Recognition of a DUF503 domain-containing protein by a minibinder

The target is a DUF503 domain-containing protein from the Terrabacteria group, possibly represented here by a single domain. Its site is a largely nonpolar face of beta strands, dotted with polar side chains and bordered by loops and a helix.

Target sequence: MPAFVGLLTIDLQIPGASTLKQKRSAVKSLRERLVRQFSASVAETDQLDDPRRATLAVACVSGDKKHVEKVLANIEAAACRDRDVIVEGAFAEIL

The binder has 64 residues, arranged as a leading loop and two helices.

Starting sequence: SPPDRPINLEGYSPEQLEGFKYPYEMLREKIEEKKRKGEPVRDAAEKLLEAMADALEEDRKRRQ

Folding the sequences together gives this model.
């Protein structure tokens, strides 16, 4: 049975962080919320050693393409509402 | 009890890592399909696949 795989990348700034520990705490909190709310896989994939920036990548898998598209859009919106991060950019695609 | 479980990567619990397995397999399969067809694969997809693989392997090591 074919499945649709959605990929979303989100580039973040963490303005309140001045150490890697502070950045990782903010990113961890956001990732946990996203995973819990959306049944999606979220990993930090770039900027791992920058205390002010992070890149999250998201995979969402479903047999329903519209569901994948909606979930990715909702994840981006949730990241934009997070109080501890600033979304600098995002890019979504269905693979 | 989960209070003493290590989190191998920042922000991932063992339950979240278990949930990576199916999406990981599907992402891997889709990337392989694109490569077989000669279609481009974005670096972000390969980086996500690598990050998920690393997280799953670290979880496997710590659970042993």
């Amino acid at each position: 049975m074919p499945a649709f795989v959605g990929l979303l990348t989100i580039d973040l700034q963490i303005p309140g962080a001045s150490t890697l520990k502070q950045k990782r705490s903010a990113v961890k909190s956001l990732r946990e919320r996203l995973v819990r709310q959306f049944s999606a896989s979220v990993a930090e994939t770039d900027q791992l050693d920058d205390p002010r920036r992070a890149t999250l990548a998201v995979a969402c898998v479903s047999g329903d393409k519209k569901h994948v598209e909606k979930v990715l859009a909702n994840i981006e919106a949730a990241a934009c509402r997070d109080r501890d991060v600033i979304v600098e950019g995002a890019f979504a695609e269905i693979l | 009890s989960p209070p003493d479980r290590p989190i191998n990567l920042e922000g991932y619990s063992p339950e979240q890592l278990e949930g990576f397995k199916y999406p990981y397999e599907m992402l891997r399969e889709k990337i392989e399909e694109k490569k077989r067809k000669g279609e481009p694969v974005r670096d972000a997809a390969e980086k996500l696949l690598e990050a998920m693989a690393d997280a799953l392997e670290e979880d496997r090591k710590r659970r042993q």

The effect of each mutation is inferred from modelled complexes, so structures and outcomes alike are computed rather than measured. Each step starts from the best design so far and is compared with it.

Step 1. For G11W, the predicted verdict is an improved binder. Glycine, in the binder's leading loop, only grazes target K28, R31 and E32. Tryptophan lies against target R24 and R31 and makes a backbone hydrogen bond to R31, while binder E10 loses its own. The broad ring plausibly suits the long arginine side chains. The mutation is carried forward.

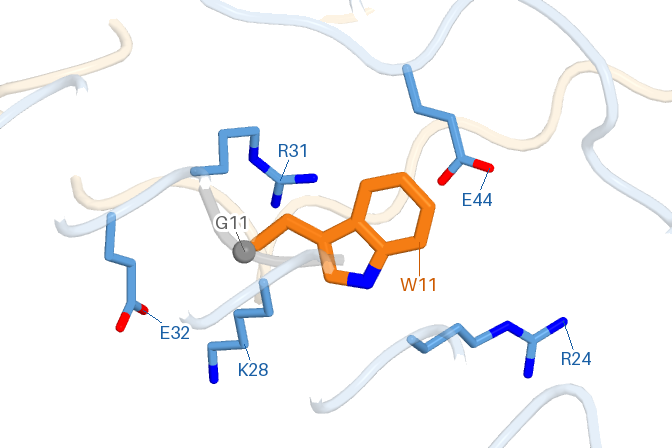
G11W beside target R24, K28, R31, E32 and E44, with the old side chain gray, the new one orange and target residues blue. Dashes in these pictures mark polar contacts in a single prediction; some don't hold up in repeat predictions, and the text doesn't count them.

Step 2. Once D4Y+P6V+F20M is made, the predicted interaction is undermined. In the binder's loop, Y4 gains a faint touch on target E44 and L48, while V6 loses proline's marginal contact. In its first helix, M20 only brushes target S41, where phenylalanine was seated. That loss may outweigh a new contact between binder W11 and target K28, though no mutation is isolated. The set is dropped.

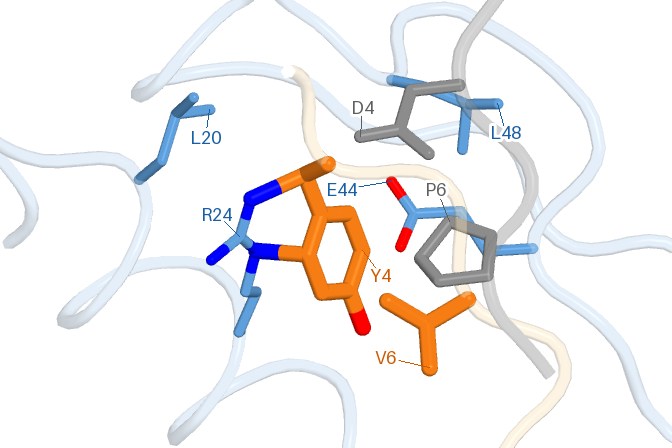
D4Y+P6V near target L20, R24, E44 and L48, with the old binder laid onto the new pose.

Step 3. A45V+L48I is predicted to render the binder far less potent at binding. In the binder's second helix, A45 skims target L7 and L48 rests on target A57 and A59. The variant cannot be placed reliably on the target. Both new side chains branch close to the backbone, which may strain the helix or its fit against the strands. Neither is kept.

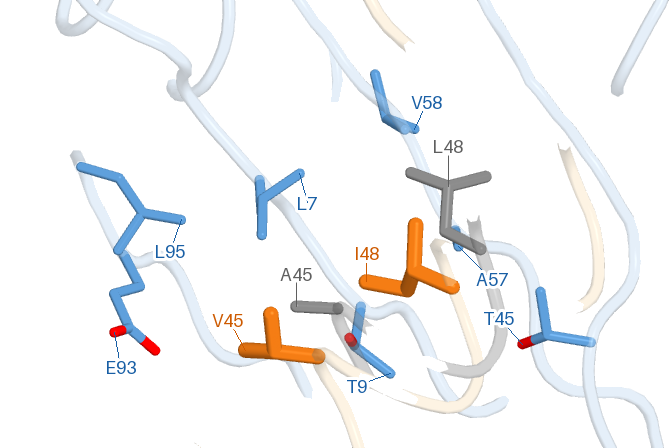
A45V+L48I with target L7, T9, T45, A57 and V58.

Step 4. The P2E+P3S+P23R variant, modelled with the target, is seemingly a stronger binder. Binder E2 and S3 make little or no contact. In the first helix, arginine keeps proline's contact with target V61, reaches target A40 and hydrogen-bonds to target S41. Proline cannot donate such a bond, which may explain the gain, but the pose also shifts. Binder M26 meets target A3, and binder R42 and K47 hydrogen-bond to target T9 and the T45 backbone, respectively. Binder W11 loses target R24 and its bond to R31, and binder Q16 leaves target V35. All three mutations are carried forward.

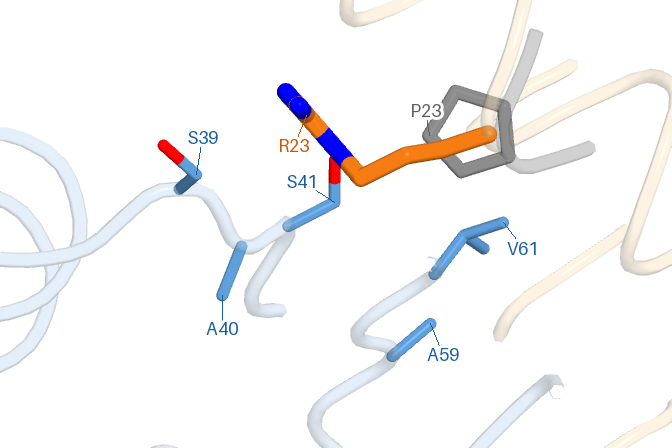
P23R among target S39, A40, S41, A59 and V61.

Step 5. With M26F+K30I+L48V, the binder is expected to rank far below the best design so far. Beforehand, binder M26 covers target A3 and V61, binder K30 lies along target L95, and binder L48 spans target A43, A57, V58 and A59. Afterwards, no dependable pose emerges. Valine may be too short for leucine's patch, but all three contact points change together. The variant is discarded.

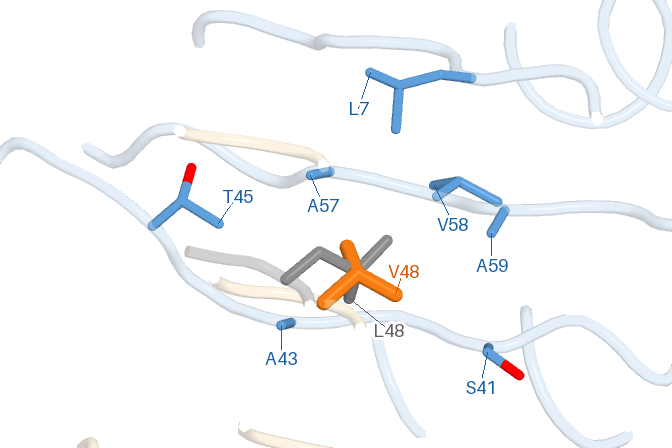
L48V facing target A43, T45, A57, V58 and A59.

Step 6. For Y22I, the computed verdict is an equivalent binder. Tyrosine in the first helix leans on target V61, whereas isoleucine has no lasting contact, and binder M26 picks up target V5. The ring's contribution appears small or replaceable. Y22 stays.

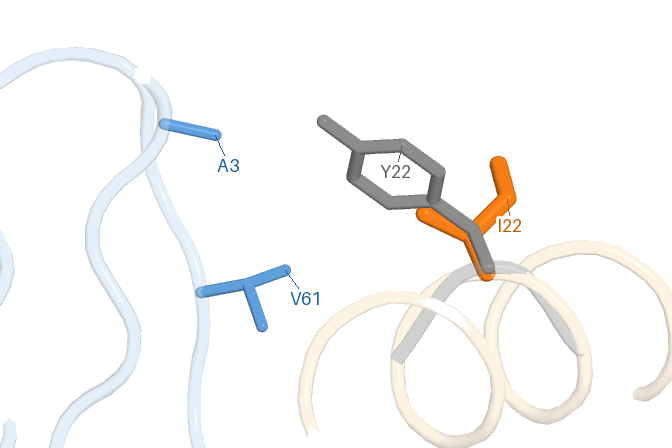
Y22I near target A3 and V61.

Step 7. Once R23V is made, the modelled interaction is weakened. Valine sits against target A59 and V61 but gives up target A40 and the hydrogen bond to S41, and binder F20 also leaves that serine. This single mutation supports the inference that a long hydrogen-bond donor suits the position better than a small nonpolar group. R23 is retained.

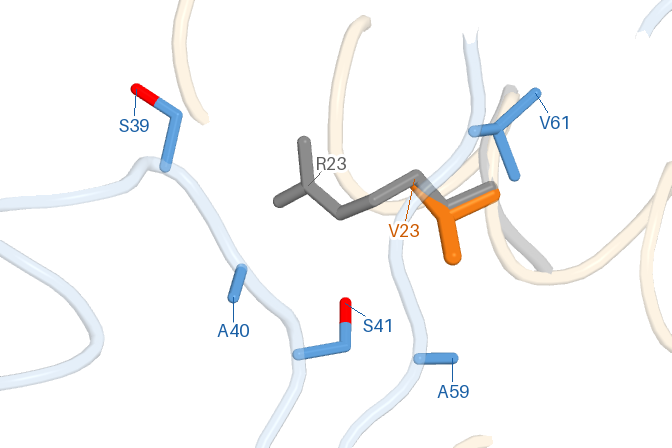
R23V among target S39, A40, S41, A59 and V61.

Step 8. E2Q+I7E+F20I is predicted to leave the binder about equally potent at binding. Binder position 2 remains free of the target, E7 loses isoleucine's contact with target A43, and I20 loses phenylalanine's with target S41. The pose shifts, and the contacts do not explain why these losses cost so little. The set is not adopted.

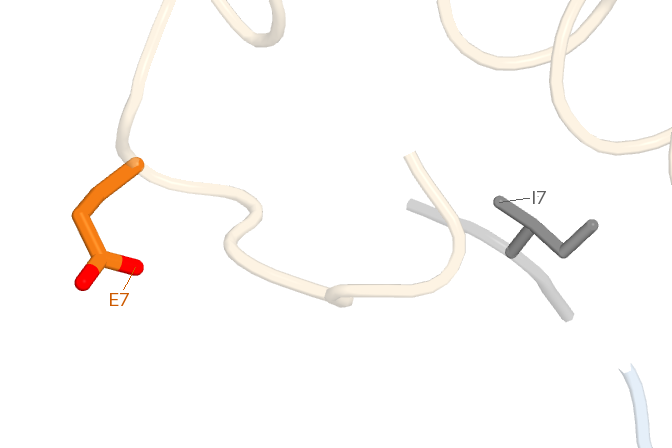
I7E, with the old binder laid onto the new pose and no target residue close enough to draw.

Step 9. The S3Y variant, modelled in the complex, seems no different as a binder. Serine near the binder's tip just reaches target L48, and tyrosine finds no steady partner. A larger side chain apparently adds nothing here, and S3 stays.

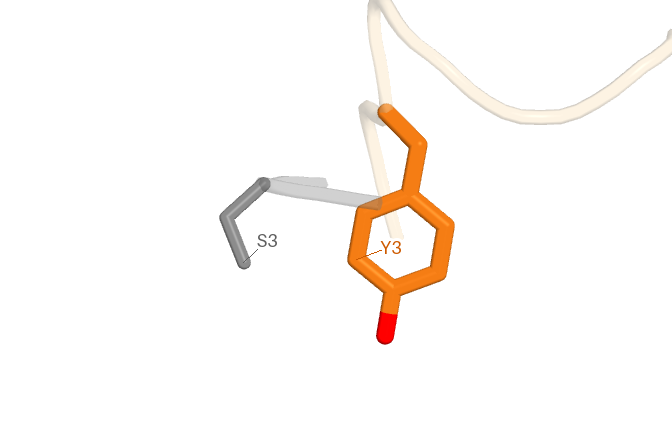
S3Y, with the old binder overlaid on the new pose and no target residue in drawing range.

Step 10. With I7Q, the binder is expected to rank alongside the best design so far. This loop residue trades target A43 for contact with target R31 and a hydrogen bond to the V42 backbone. Binder W11 gains target E32 and V35, and binder Y12 also meets V35. However, binder M26, R42 and K47 lose the contacts they acquired in step 4. Gains and losses may cancel, and I7 stays.

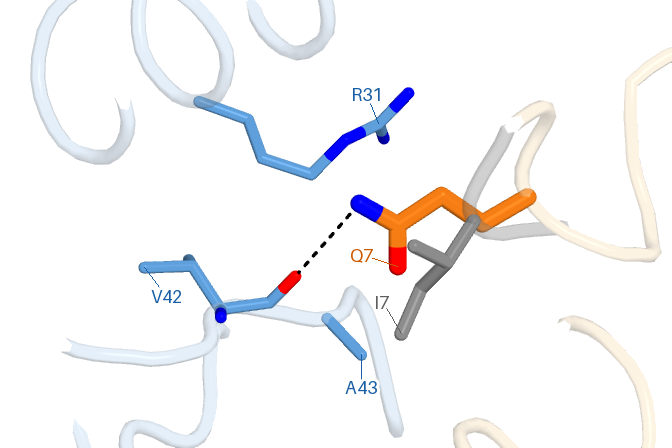
I7Q beside target R31, V42 and A43.

Step 11. For K30F, the predicted verdict is a severely impaired binder. Phenylalanine touches target L95 as lysine did, but binder K34, one helical turn along, loses its hold on that leucine. A rigid ring may crowd a spot that two flexible lysines can share, although this hardly accounts for so large a drop. K30 is retained.

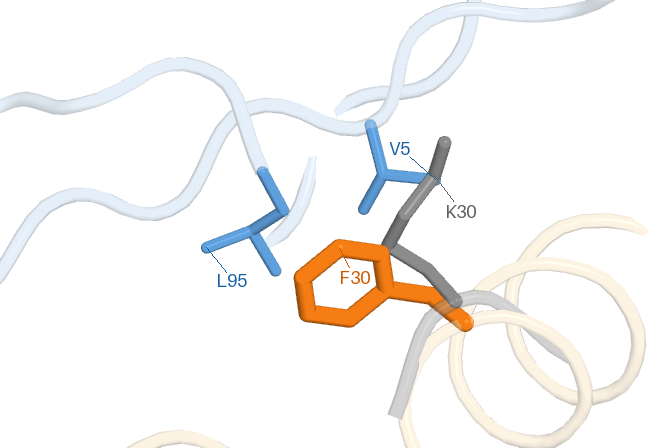
K30F near target V5 and L95.

Step 12. Once P6E+R42P is made, the predicted interaction is strengthened. Binder position 6 grazes target R31 both before and after. In the loop between the binder's helices, R42 has a hydrogen bond to target T9, contact with target F91 and a salt bridge to target E93. Proline exchanges these for nonpolar contact with target L7 and L95. Exposed polar bonds compete with water, so covering the leucines and stiffening the loop may be worth more, though P6E could contribute. Both are carried forward.

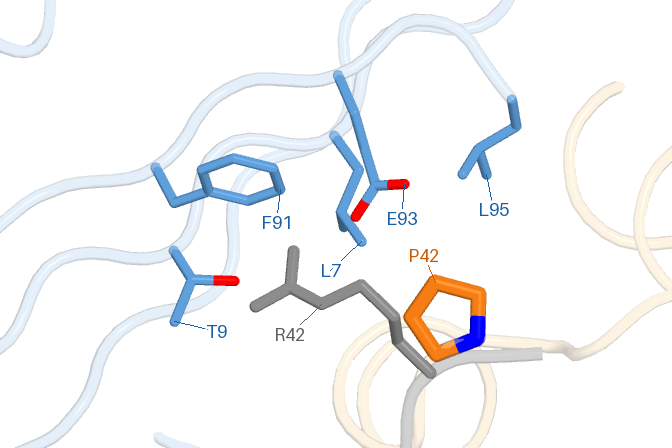
R42P among target L7, T9, F91, E93 and L95.

Step 13. F20R+K47Y is predicted to render the binder less potent at binding. Binder R20 loses the contact that phenylalanine makes with target S41. In the second helix, tyrosine still lies against target T45 but lacks lysine's hydrogen bond to its backbone. Either loss could be responsible, and the pair is dropped.

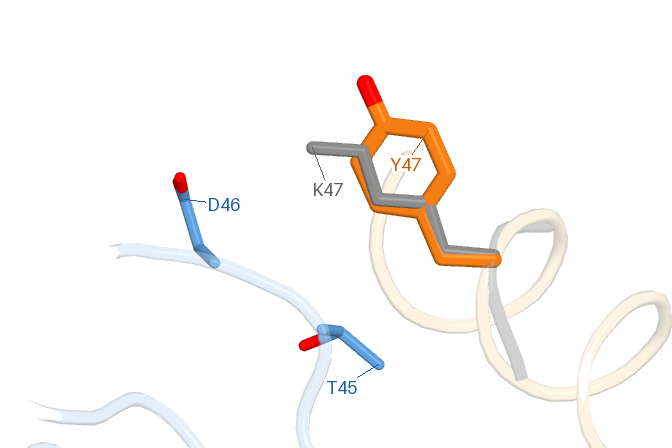
K47Y beside target T45 and D46.

Step 14. The modelled Y22L+P42F variant seems neither stronger nor weaker. Binder L22 keeps target V61 and adds target P2, while binder F42 turns from target L7 and L95 to F91 and E93. Binder M26 and K30 both gain target V5, and K30 hydrogen-bonds to the target's A3 backbone. The added contacts bring no clear benefit, perhaps because they only offset the loss of proline. The pair is not adopted.

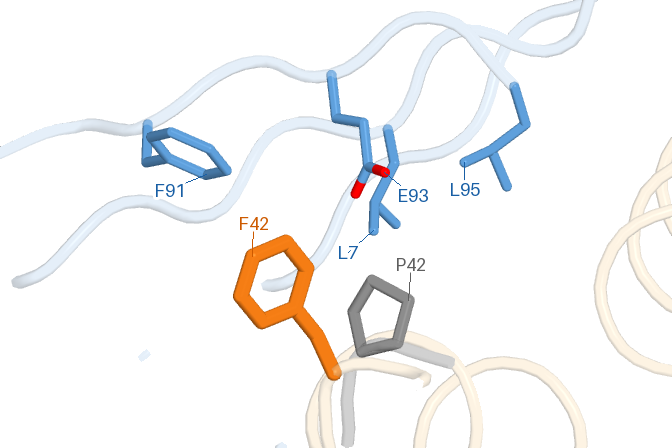
P42F among target L7, F91, E93 and L95.

Step 15. With E6I+Y22H, the binder is expected to rank level with the best design so far. Binder position 6 still only skims target R31, histidine loosens tyrosine's contact with target V61, and binder K47 gains a salt bridge to target D46. Both mutated positions appear tolerant, and neither change is kept.

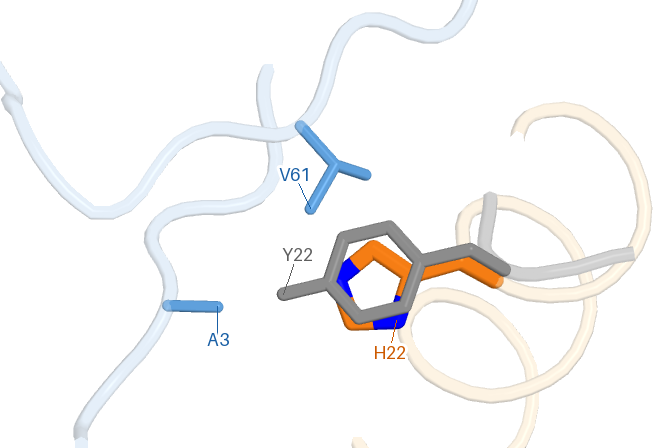
Y22H near target A3 and V61.

Step 16. For Y12G+P42A, the computed verdict is a greatly impaired binder. Binder G12 loses tyrosine's light touch on target V35, and binder A42 only brushes target L7 and E93, giving up proline's seat on the leucines. Binder K47 swaps its bond to the target's T45 backbone for a salt bridge to D46, and binder L48 loses target A43. Both mutations may loosen their loops, but their shares cannot be separated. They are discarded.

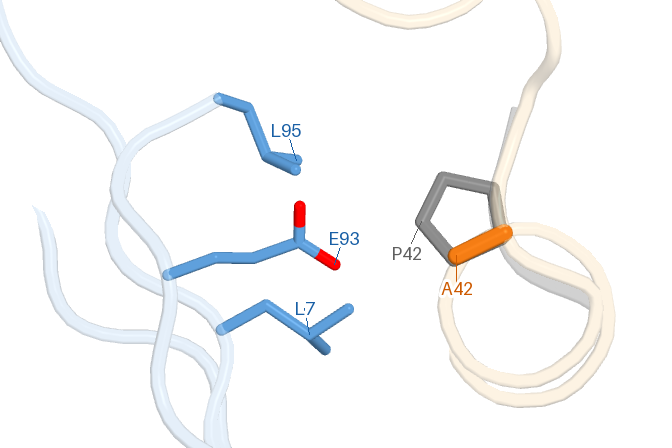
P42A with target L7, E93 and L95.

Step 17. Once E6M+Y12E+F20Y is made, the predicted interaction is undermined. Binder positions 6 and 12 lose faint contacts with target R31 and V35, respectively, while binder Y20 keeps a ring against target S41. The pose shifts, and binder K47 again trades the target's T45 backbone for D46. Binder Y12 may help organize its loop, although it is never changed alone. The set is dropped.

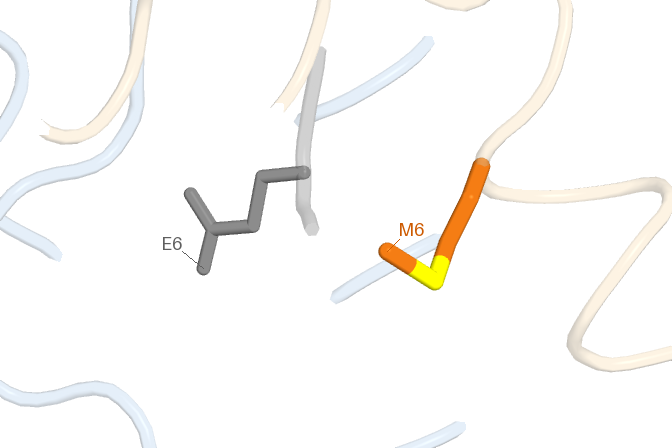
E6M, with the old binder laid onto the new pose and no target residue near enough to show.

The best design overall comes from step 12. It carries P2E+P3S+P6E+G11W+P23R+R42P, has a confidently modelled interface and is predicted to bind far better than the starting design.

Final sequence: SESDREINLEWYSPEQLEGFKYRYEMLREKIEEKKRKGEPVPDAAEKLLEAMADALEEDRKRRQ

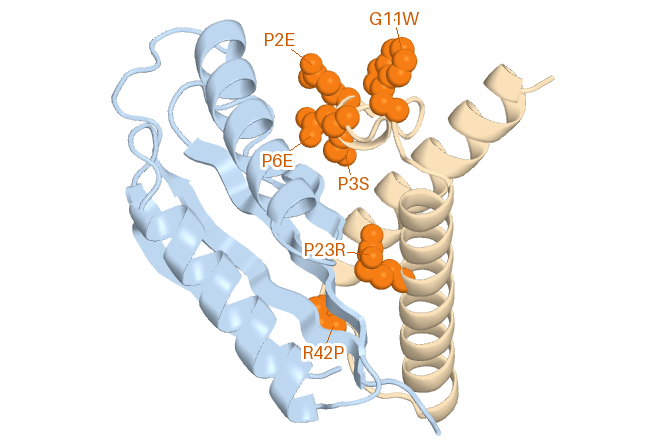
The whole final complex, with the target pale blue, the binder pale orange and side chains that differ from the start as orange spheres.

The predictions favor a binder that covers the target's nonpolar strands and places hydrogen bonds beside them. Leucine at binder position 48 spans target A43 and A57 to A59, and methionine at 26 covers target A3 and V61. Arginine at 23 supplies reach and a hydrogen bond to target S41, which binder F20 and M52 also touch. Around target L95, the preferred arrangement is flexible lysines at binder positions 30 and 34 with proline at 42, although phenylalanine there is tolerated alongside Y22L. Lysine at binder position 47 bonds to the target's T45 backbone. Tryptophan is favored over glycine at binder position 11, even though its initial contacts do not persist.

The predictions disfavor valine at binder position 23 and, strongly, phenylalanine at 30. With less certainty, because the mutations come in groups, they also disfavor isoleucine or valine at 48 and the removal of binder Y12. Most sets that replace binder F20 fare worse, but one containing F20I does not. Binder positions 3, 7 and 22 accept the substitutions tried, so a contact gained or lost there is a poor guide to predicted binding.